# Substitutions in a minibinder against holo-[acyl-carrier-protein] synthase

The target is holo-[acyl-carrier-protein] synthase from Staphylococcus epidermidis.

Target sequence: MIYGIGIDLIEIERIKNLQNQTKFIERILTIEERDKLNQYTHEQRRLEFLAGRFTVKEAFSKALGTGLGKSVSFQDINCYNDALGKPCIDYPGFYTHVSITHTENYAMSQVILEKNE

Starting binder: GLTQEEIYEEVVEEMIEDFADVEDPDVLLELILFFADRYAINRGLSDEERALFFKVLKRKFEEEVERRNQ

Modelled complex:
Amino acid sequence: MIYGIGIDLIEIERIKNLQNQTKFIERILTIEERDKLNQYTHEQRRLEFLAGRFTVKEAFSKALGTGLGKSVSFQDINCYNDALGKPCIDYPGFYTHVSITHTENYAMSQVILEKNE
Amino acid sequence: GLTQEEIYEEVVEEMIEDFADVEDPDVLLELILFFADRYAINRGLSDEERALFFKVLKRKFEEEVERRNQ
Repeated sequence: MIYGIGIDLIEIERIKNLQNQTKFIERILTIEERDKLNQYTHEQRRLEFLAGRFTVKEAFSKALGTGLGKSVSFQDINCYNDALGKPCIDYPGFYTHVSITHTENYAMSQVILEKNE
Repeated sequence: GLTQEEIYEEVVEEMIEDFADVEDPDVLLELILFFADRYAINRGLSDEERALFFKVLKRKFEEEVERRNQ
């Protein structure tokens, strides 16, 4: 049974225009995600990855119904790719379905939560 | 219960606390404005609610800067 659905969209320019991206990255990405970010050398690819991970965590919090804050923070959500390259989030109590897409100018993510049982 | 203004105060206080280690007030402001705009969009704040929310943000940010200067 579907517990919740979340979607999020951002202009990548919003992130590109931040003067201090380092503090932004530290706030929103887990250590594993930062390691992945650092494997990209092309600025546009880095921005797409960063925006994708931002929107997927926003979408996740909407699907959960809590928003991001004290109960669920950006650091509580780790998004990784499986062997097929599919984005995944593991969160106790849920089967989580994730999709991330982007254009040159936008990143969008959708999350569907199914309650275990 | 909490008034709308009191709710916004708590939201802004959390944002400032999340960046407590950011020493440069211009960098602090940039970051809290980014997340405040996302909050307003995601909660579908009306123009009137948004005006109140950002008024609260301005006051709380100015209080934080003053606190740091003492």

All structures and changes in binding described here are computed predictions, not measurements.

(1) One would expect the mutant with Glu14→Asn in helix 1 and Leu31→Tyr and Phe34→Gly in helix 2 to bind far more weakly than the baseline, initially the starting binder. Phe34 lies against target Ile10, Arg14, Ile15, Leu18, Phe24 and Phe54, whereas glycine only grazes Arg14. The pose shifts: Tyr31 leaves target Phe24 for Asn17, and Asn14 leaves target Lys70 for Arg27. Losing the buried ring is a plausible cause, though not isolated.

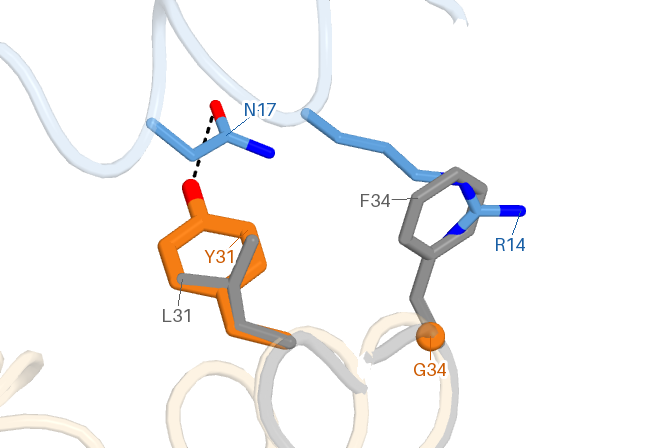
Phe34→Gly and Leu31→Tyr near target Arg14 and Asn17, with the old binder laid onto the new pose (old side chains gray, new orange, target residues blue). Dashes in these pictures mark polar contacts in a single prediction; the text counts only contacts that most of the models share.

(2) Glu17→Asp in helix 1 with Leu31→Ile lowers predicted binding against the baseline. Position 17 has no lasting target contact in either form. Leu31 rests on target Phe24, while isoleucine only brushes target Asn20 and Lys23, so branching near the backbone may suit this spot poorly.

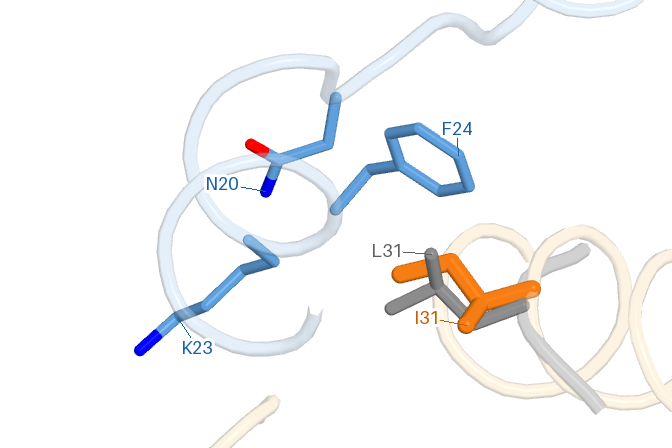
Leu31→Ile with target Asn20, Lys23 and Phe24.

(3) For the mutant pairing Glu17→Asp with Asp18→Glu in helix 1, predicted affinity falls below the baseline. Glu18 still touches target Arg27 but lacks the salt bridge Asp18 makes. The longer side chain probably misplaces the charge, although Asp17 may also contribute.

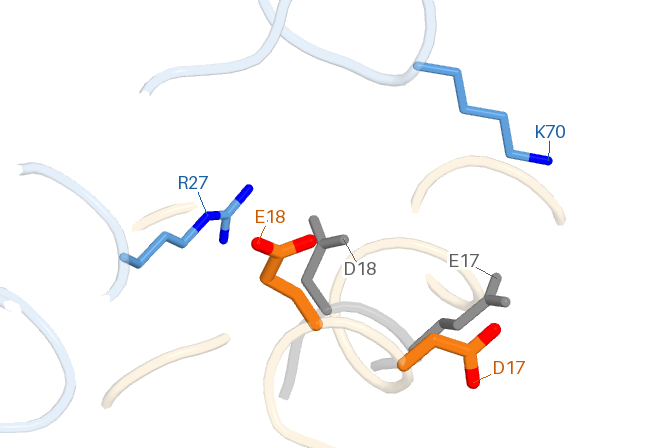
Asp18→Glu and Glu17→Asp with target Arg27 and Lys70.

(4) One would expect Glu14→Pro with Asn42→Tyr in helix 2 to bind far more weakly than the baseline. In the baseline, Glu14 touches target Lys70, and Asn42 hydrogen-bonds to target Glu58 and Lys62. The mutant has no reliable placement, so its contacts cannot be read. Proline may disrupt helix 1, and tyrosine may fit the polar site badly.

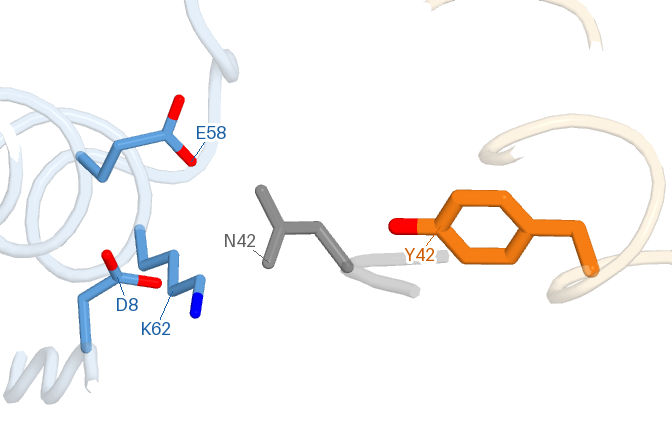
Asn42→Tyr laid onto the baseline pose, with target Asp8, Glu58 and Lys62.

(5) Phe35→Asp in helix 2 sends predicted binding sharply down from the baseline. The ring contacts target Phe24, Arg27, Ile28 and Phe74. Aspartate keeps only Arg27, through a salt bridge, and binder Asp18 stops packing against that arginine. An ion pair appears a poor exchange for covering this largely hydrophobic patch.

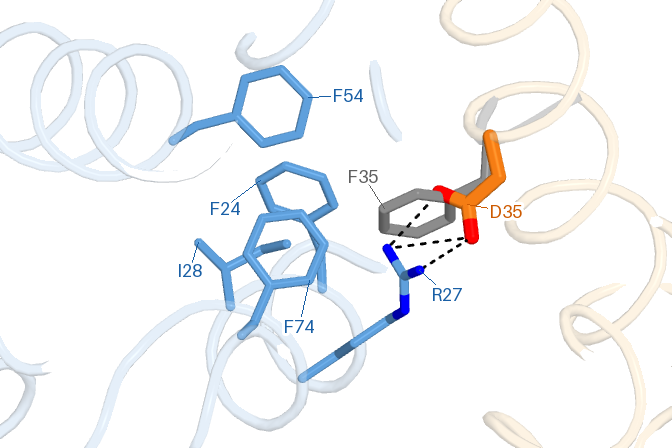
Phe35→Asp with target Phe24, Arg27, Ile28, Phe54 and Phe74.

(6) For Leu31→Phe with Arg38→Phe in helix 2, modelled affinity drops relative to the baseline. Phe38 preserves packing on target Ile10 and Phe54 but cannot reproduce arginine's salt bridge to target Asp8 or its hydrogen bond to the Leu9 backbone. Phe31 retains target Phe24 and adds Asn20 and Lys23, while binder Asp21 replaces Asp18 as the salt-bridge partner of target Arg27. The added packing seemingly fails to repay the lost polar bonds.

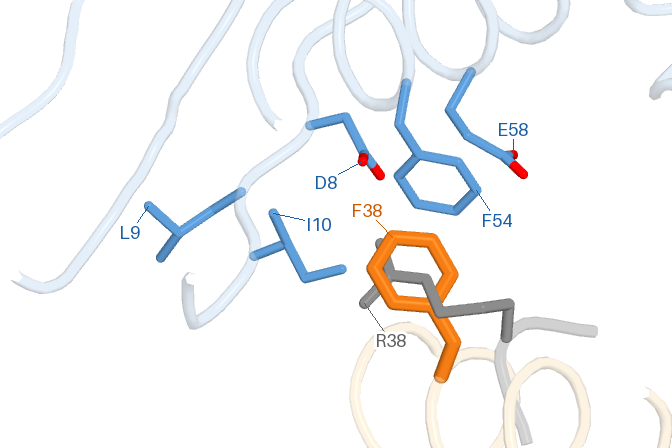
Arg38→Phe with target Asp8, Leu9, Ile10, Phe54 and Glu58.

(7) One would expect Glu30→Met in helix 2 with Asn42→Tyr to bind much less tightly than the baseline. Glu30 hydrogen-bonds to the backbone of target Gln19 and Asn20, a role methionine is ill suited to fill. Polar anchors at both ends of the helix are thus replaced, which may explain why no dependable pose emerges.

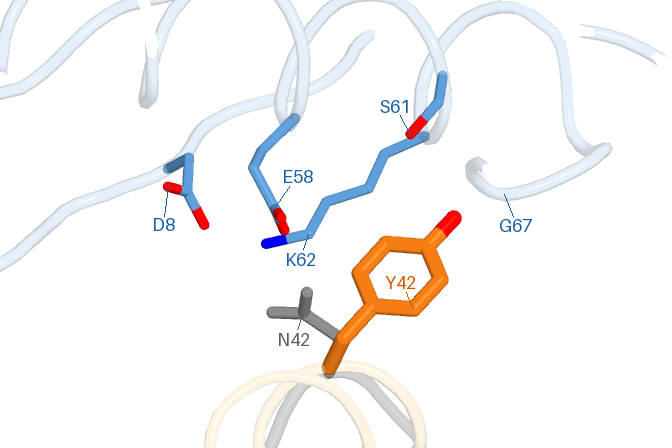
Asn42→Tyr laid onto the baseline pose, with target Asp8, Glu58, Ser61, Lys62 and Gly67.

(8) Asp24→Asn in a binder loop with Asn42→His takes predicted binding below the baseline. Position 24 makes no persistent target contact before or after. His42 still leans on target Lys62 but loses the hydrogen bonds to Glu58 and Lys62, suggesting that polarity is insufficient without the amide's geometry.

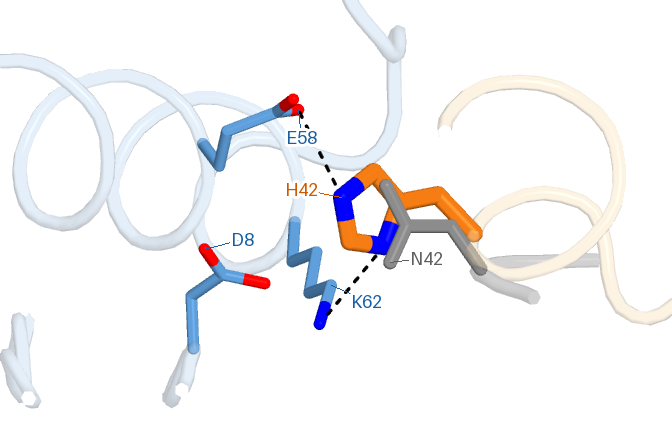
Asn42→His with target Asp8, Glu58 and Lys62.

(9) For Leu31→Val with Arg43→Tyr, both in helix 2, predicted affinity falls far below the baseline. Valine no longer reaches target Phe24, and binder Arg38 loses its bond to the target Leu9 backbone. Arginine and tyrosine at position 43 both merely skim the target near Thr66. The shorter residue at 31 plausibly contributes, but the contacts do not fully explain so large a loss.

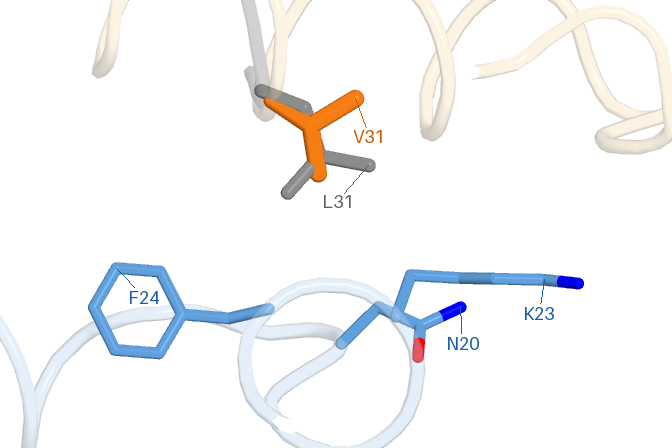
Leu31→Val with target Asn20, Lys23 and Phe24.

(10) One would expect the Glu30→Gln mutant to bind more tightly than the baseline, and it becomes the new baseline. Packing on target Leu18 and Gln19 persists, while the backbone hydrogen bonds move from Gln19 and Asn20 to Asn17 and Gln19. Binder Val27 also gains contact with target Gln19. A neutral amide can donate as well as accept hydrogen bonds, which probably suits this exposed backbone.

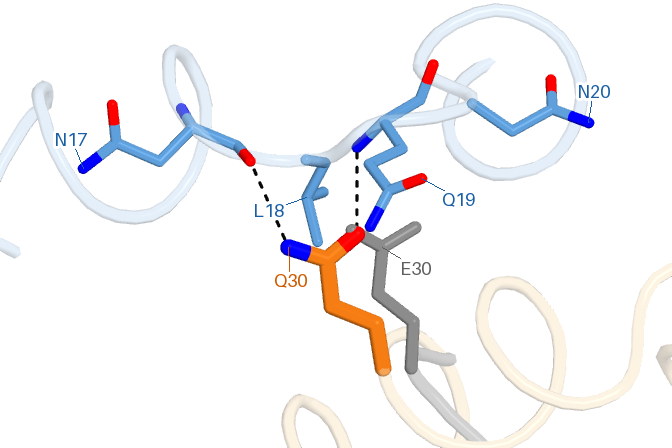
Glu30→Gln with target Asn17, Leu18, Gln19 and Asn20.

(11) Phe34→Leu brings predicted binding down from the baseline. Leucine keeps target Leu18 and Phe24 but gives up Ile10, Arg14, Ile15 and Phe54. Binder Gln30 and Arg38 also lose some packing. The pocket appears to need the size of the ring as well as its hydrophobicity.

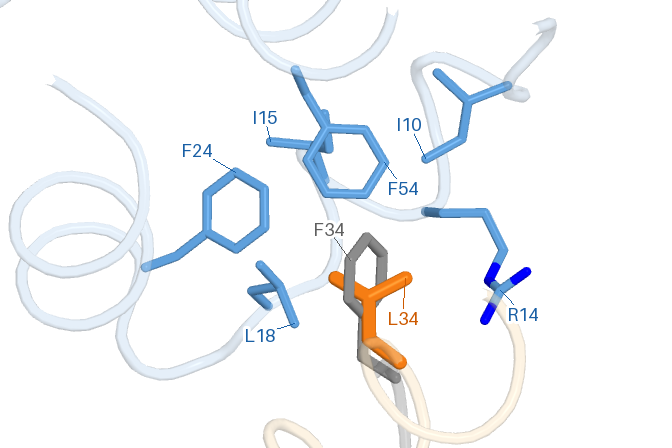
Phe34→Leu with target Ile10, Arg14, Ile15, Leu18, Phe24 and Phe54.

(12) For Gln30→Gly with Phe53→Leu in helix 3, predicted affinity falls steeply from the baseline. No trustworthy pose results. Phe53 has no steady target contact, so suspicion rests on glycine, which removes the side chain bonded to target Asn17 and Gln19 and may loosen helix 2.

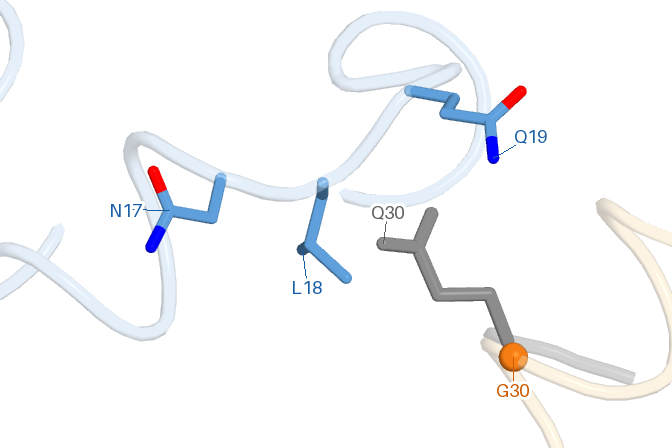
Gln30→Gly laid onto the baseline pose, with target Asn17, Leu18 and Gln19.

(13) One would expect Glu14→Leu and Asn42→Leu, with Val27→Ile in helix 2, to bind far more weakly than the baseline. The leucines replace polar residues facing target Lys70 and the Glu58–Lys62 pair, and isoleucine adds bulk beside target Gln19 and Asn20. The mutant cannot be placed with confidence, leaving each substitution's share unknown.

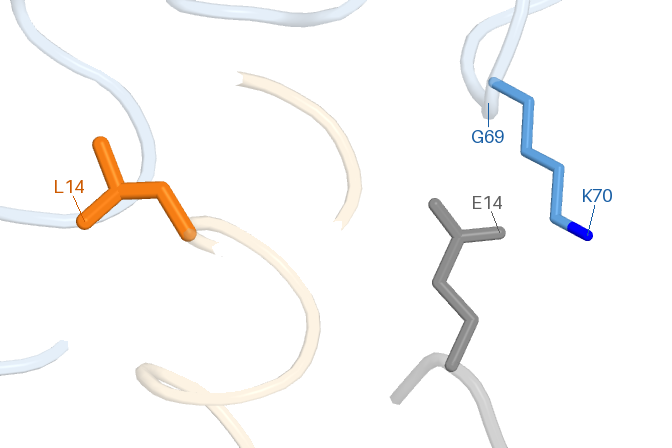
Glu14→Leu laid onto the baseline pose, with target Gly69 and Lys70.

(14) Gln30→Val with Arg38→His puts predicted binding far below the baseline. Valine loses the backbone hydrogen bonds and only grazes target Leu18. His38 retains packing and hydrogen-bonds to target Asp8, but lacks the salt bridges that Arg38 here makes to Asp8 and Glu58, and its bond to Leu9. Both replacements seem too short, and histidine too weakly charged.

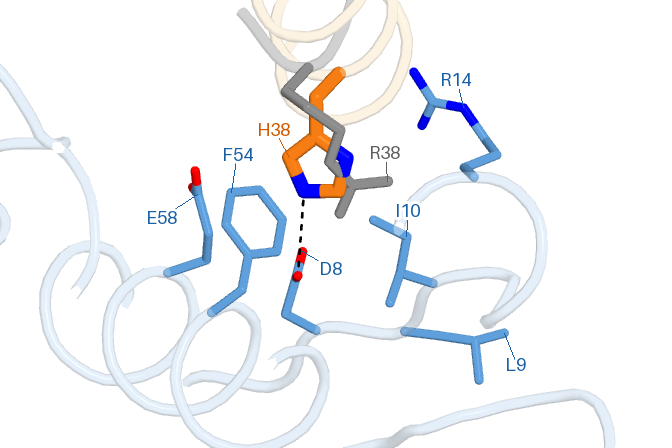
Arg38→His with target Asp8, Leu9, Ile10, Arg14, Phe54 and Glu58.

(15) For Val27→Asp with Leu33→Gln in helix 2, predicted affinity rises above the baseline, and both are carried forward. Asp27 keeps target Asn20 but, like binder Gln30, stops packing on Gln19, while binder Leu31 settles against target Phe24. Position 33 has no stable target contact either way. These small shifts do not clearly account for the gain.

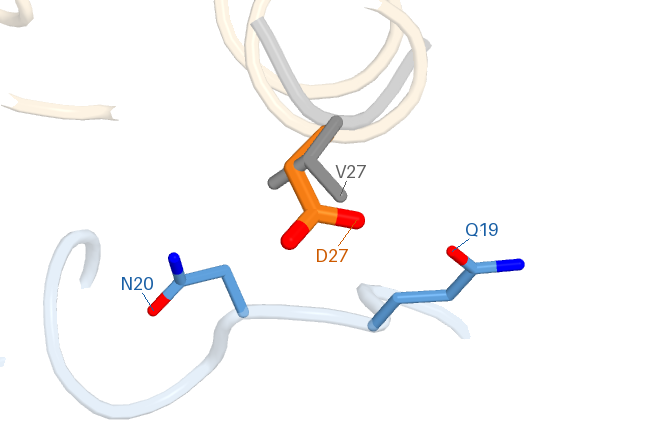
Val27→Asp with target Gln19 and Asn20.

(16) One would expect Met15→Leu in helix 1, Ile41→Glu in helix 2 and Phe53→Leu together to bind more tightly than the baseline, and all three are retained. None of the old residues contacts the target consistently, nor does either leucine. Glu41 takes over the salt bridge to target Arg14 from binder Asp37, and binder Glu14 releases target Lys70. The new ion pair may be better placed, but its effect is not isolated.

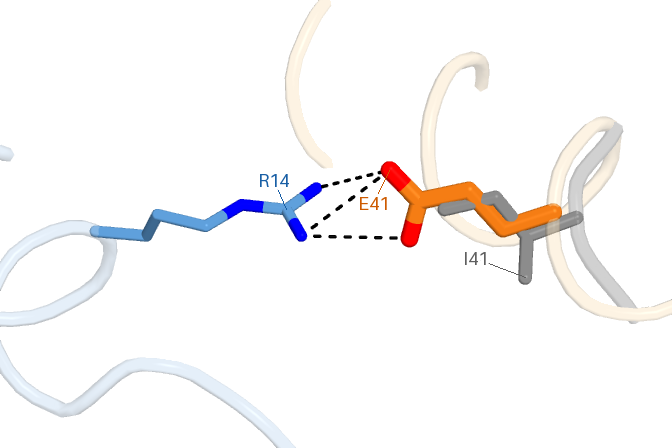
Ile41→Glu with target Arg14.

(17) Asn42→Tyr alone lowers predicted binding against the baseline. Tyrosine lies against target Lys62 and Gly67 but forfeits the hydrogen bonds to Glu58 and Lys62, the likely cost. The pose survives, hinting that the accompanying substitutions added to the larger losses in mutants 4 and 7, although the baseline has since changed.

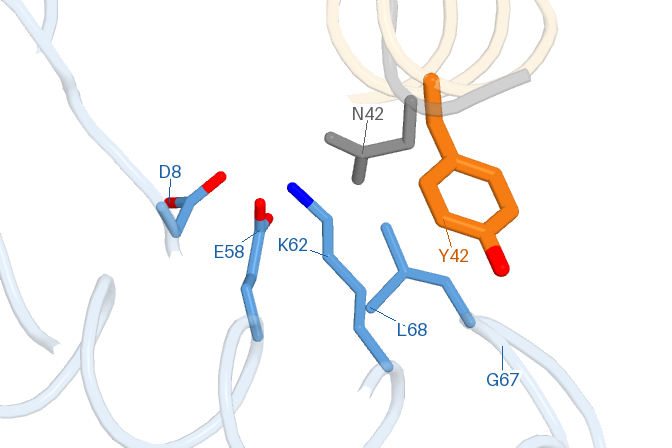
Asn42→Tyr with target Asp8, Glu58, Lys62, Gly67 and Leu68.

The best design is mutant 16, carrying Met15→Leu, Val27→Asp, Glu30→Gln, Leu33→Gln, Ile41→Glu and Phe53→Leu. It is predicted to bind far better than the starting binder, with a confidently modelled interface.

Final binder: GLTQEEIYEEVVEELIEDFADVEDPDDLLQLIQFFADRYAENRGLSDEERALLFKVLKRKFEEEVERRNQ

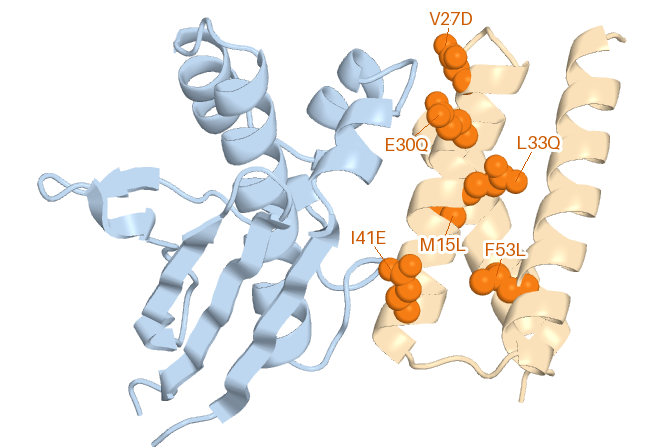
The final complex, with the target pale blue, the binder pale orange and side chains differing from the start as orange spheres.

The predictions favor an interface carried by helix 2, with a hydrophobic center. Binder Phe34 fills the target pocket bounded by Ile10, Ile15, Leu18, Phe24 and Phe54, Phe35 covers target Phe24, Ile28 and Phe74, and Leu31 adjoins target Leu18 and Phe24.

Around this center they favor precisely fitted polar side chains: Gln30 for the target backbone at Asn17 and Gln19, Arg38 for target Asp8, Leu9 and Glu58, and Asn42 for target Glu58 and Lys62. Binder Asp18 and Glu41 supply acidic partners for target Arg27 and Arg14, respectively, though the support for these two, and for Leu31 and Arg38, comes from combined substitutions.

The predictions disfavor a smaller residue at binder position 34, an acid at 35, isoleucine or valine at 31, and trading the hydrogen bonds at 30, 38 or 42 for packing alone.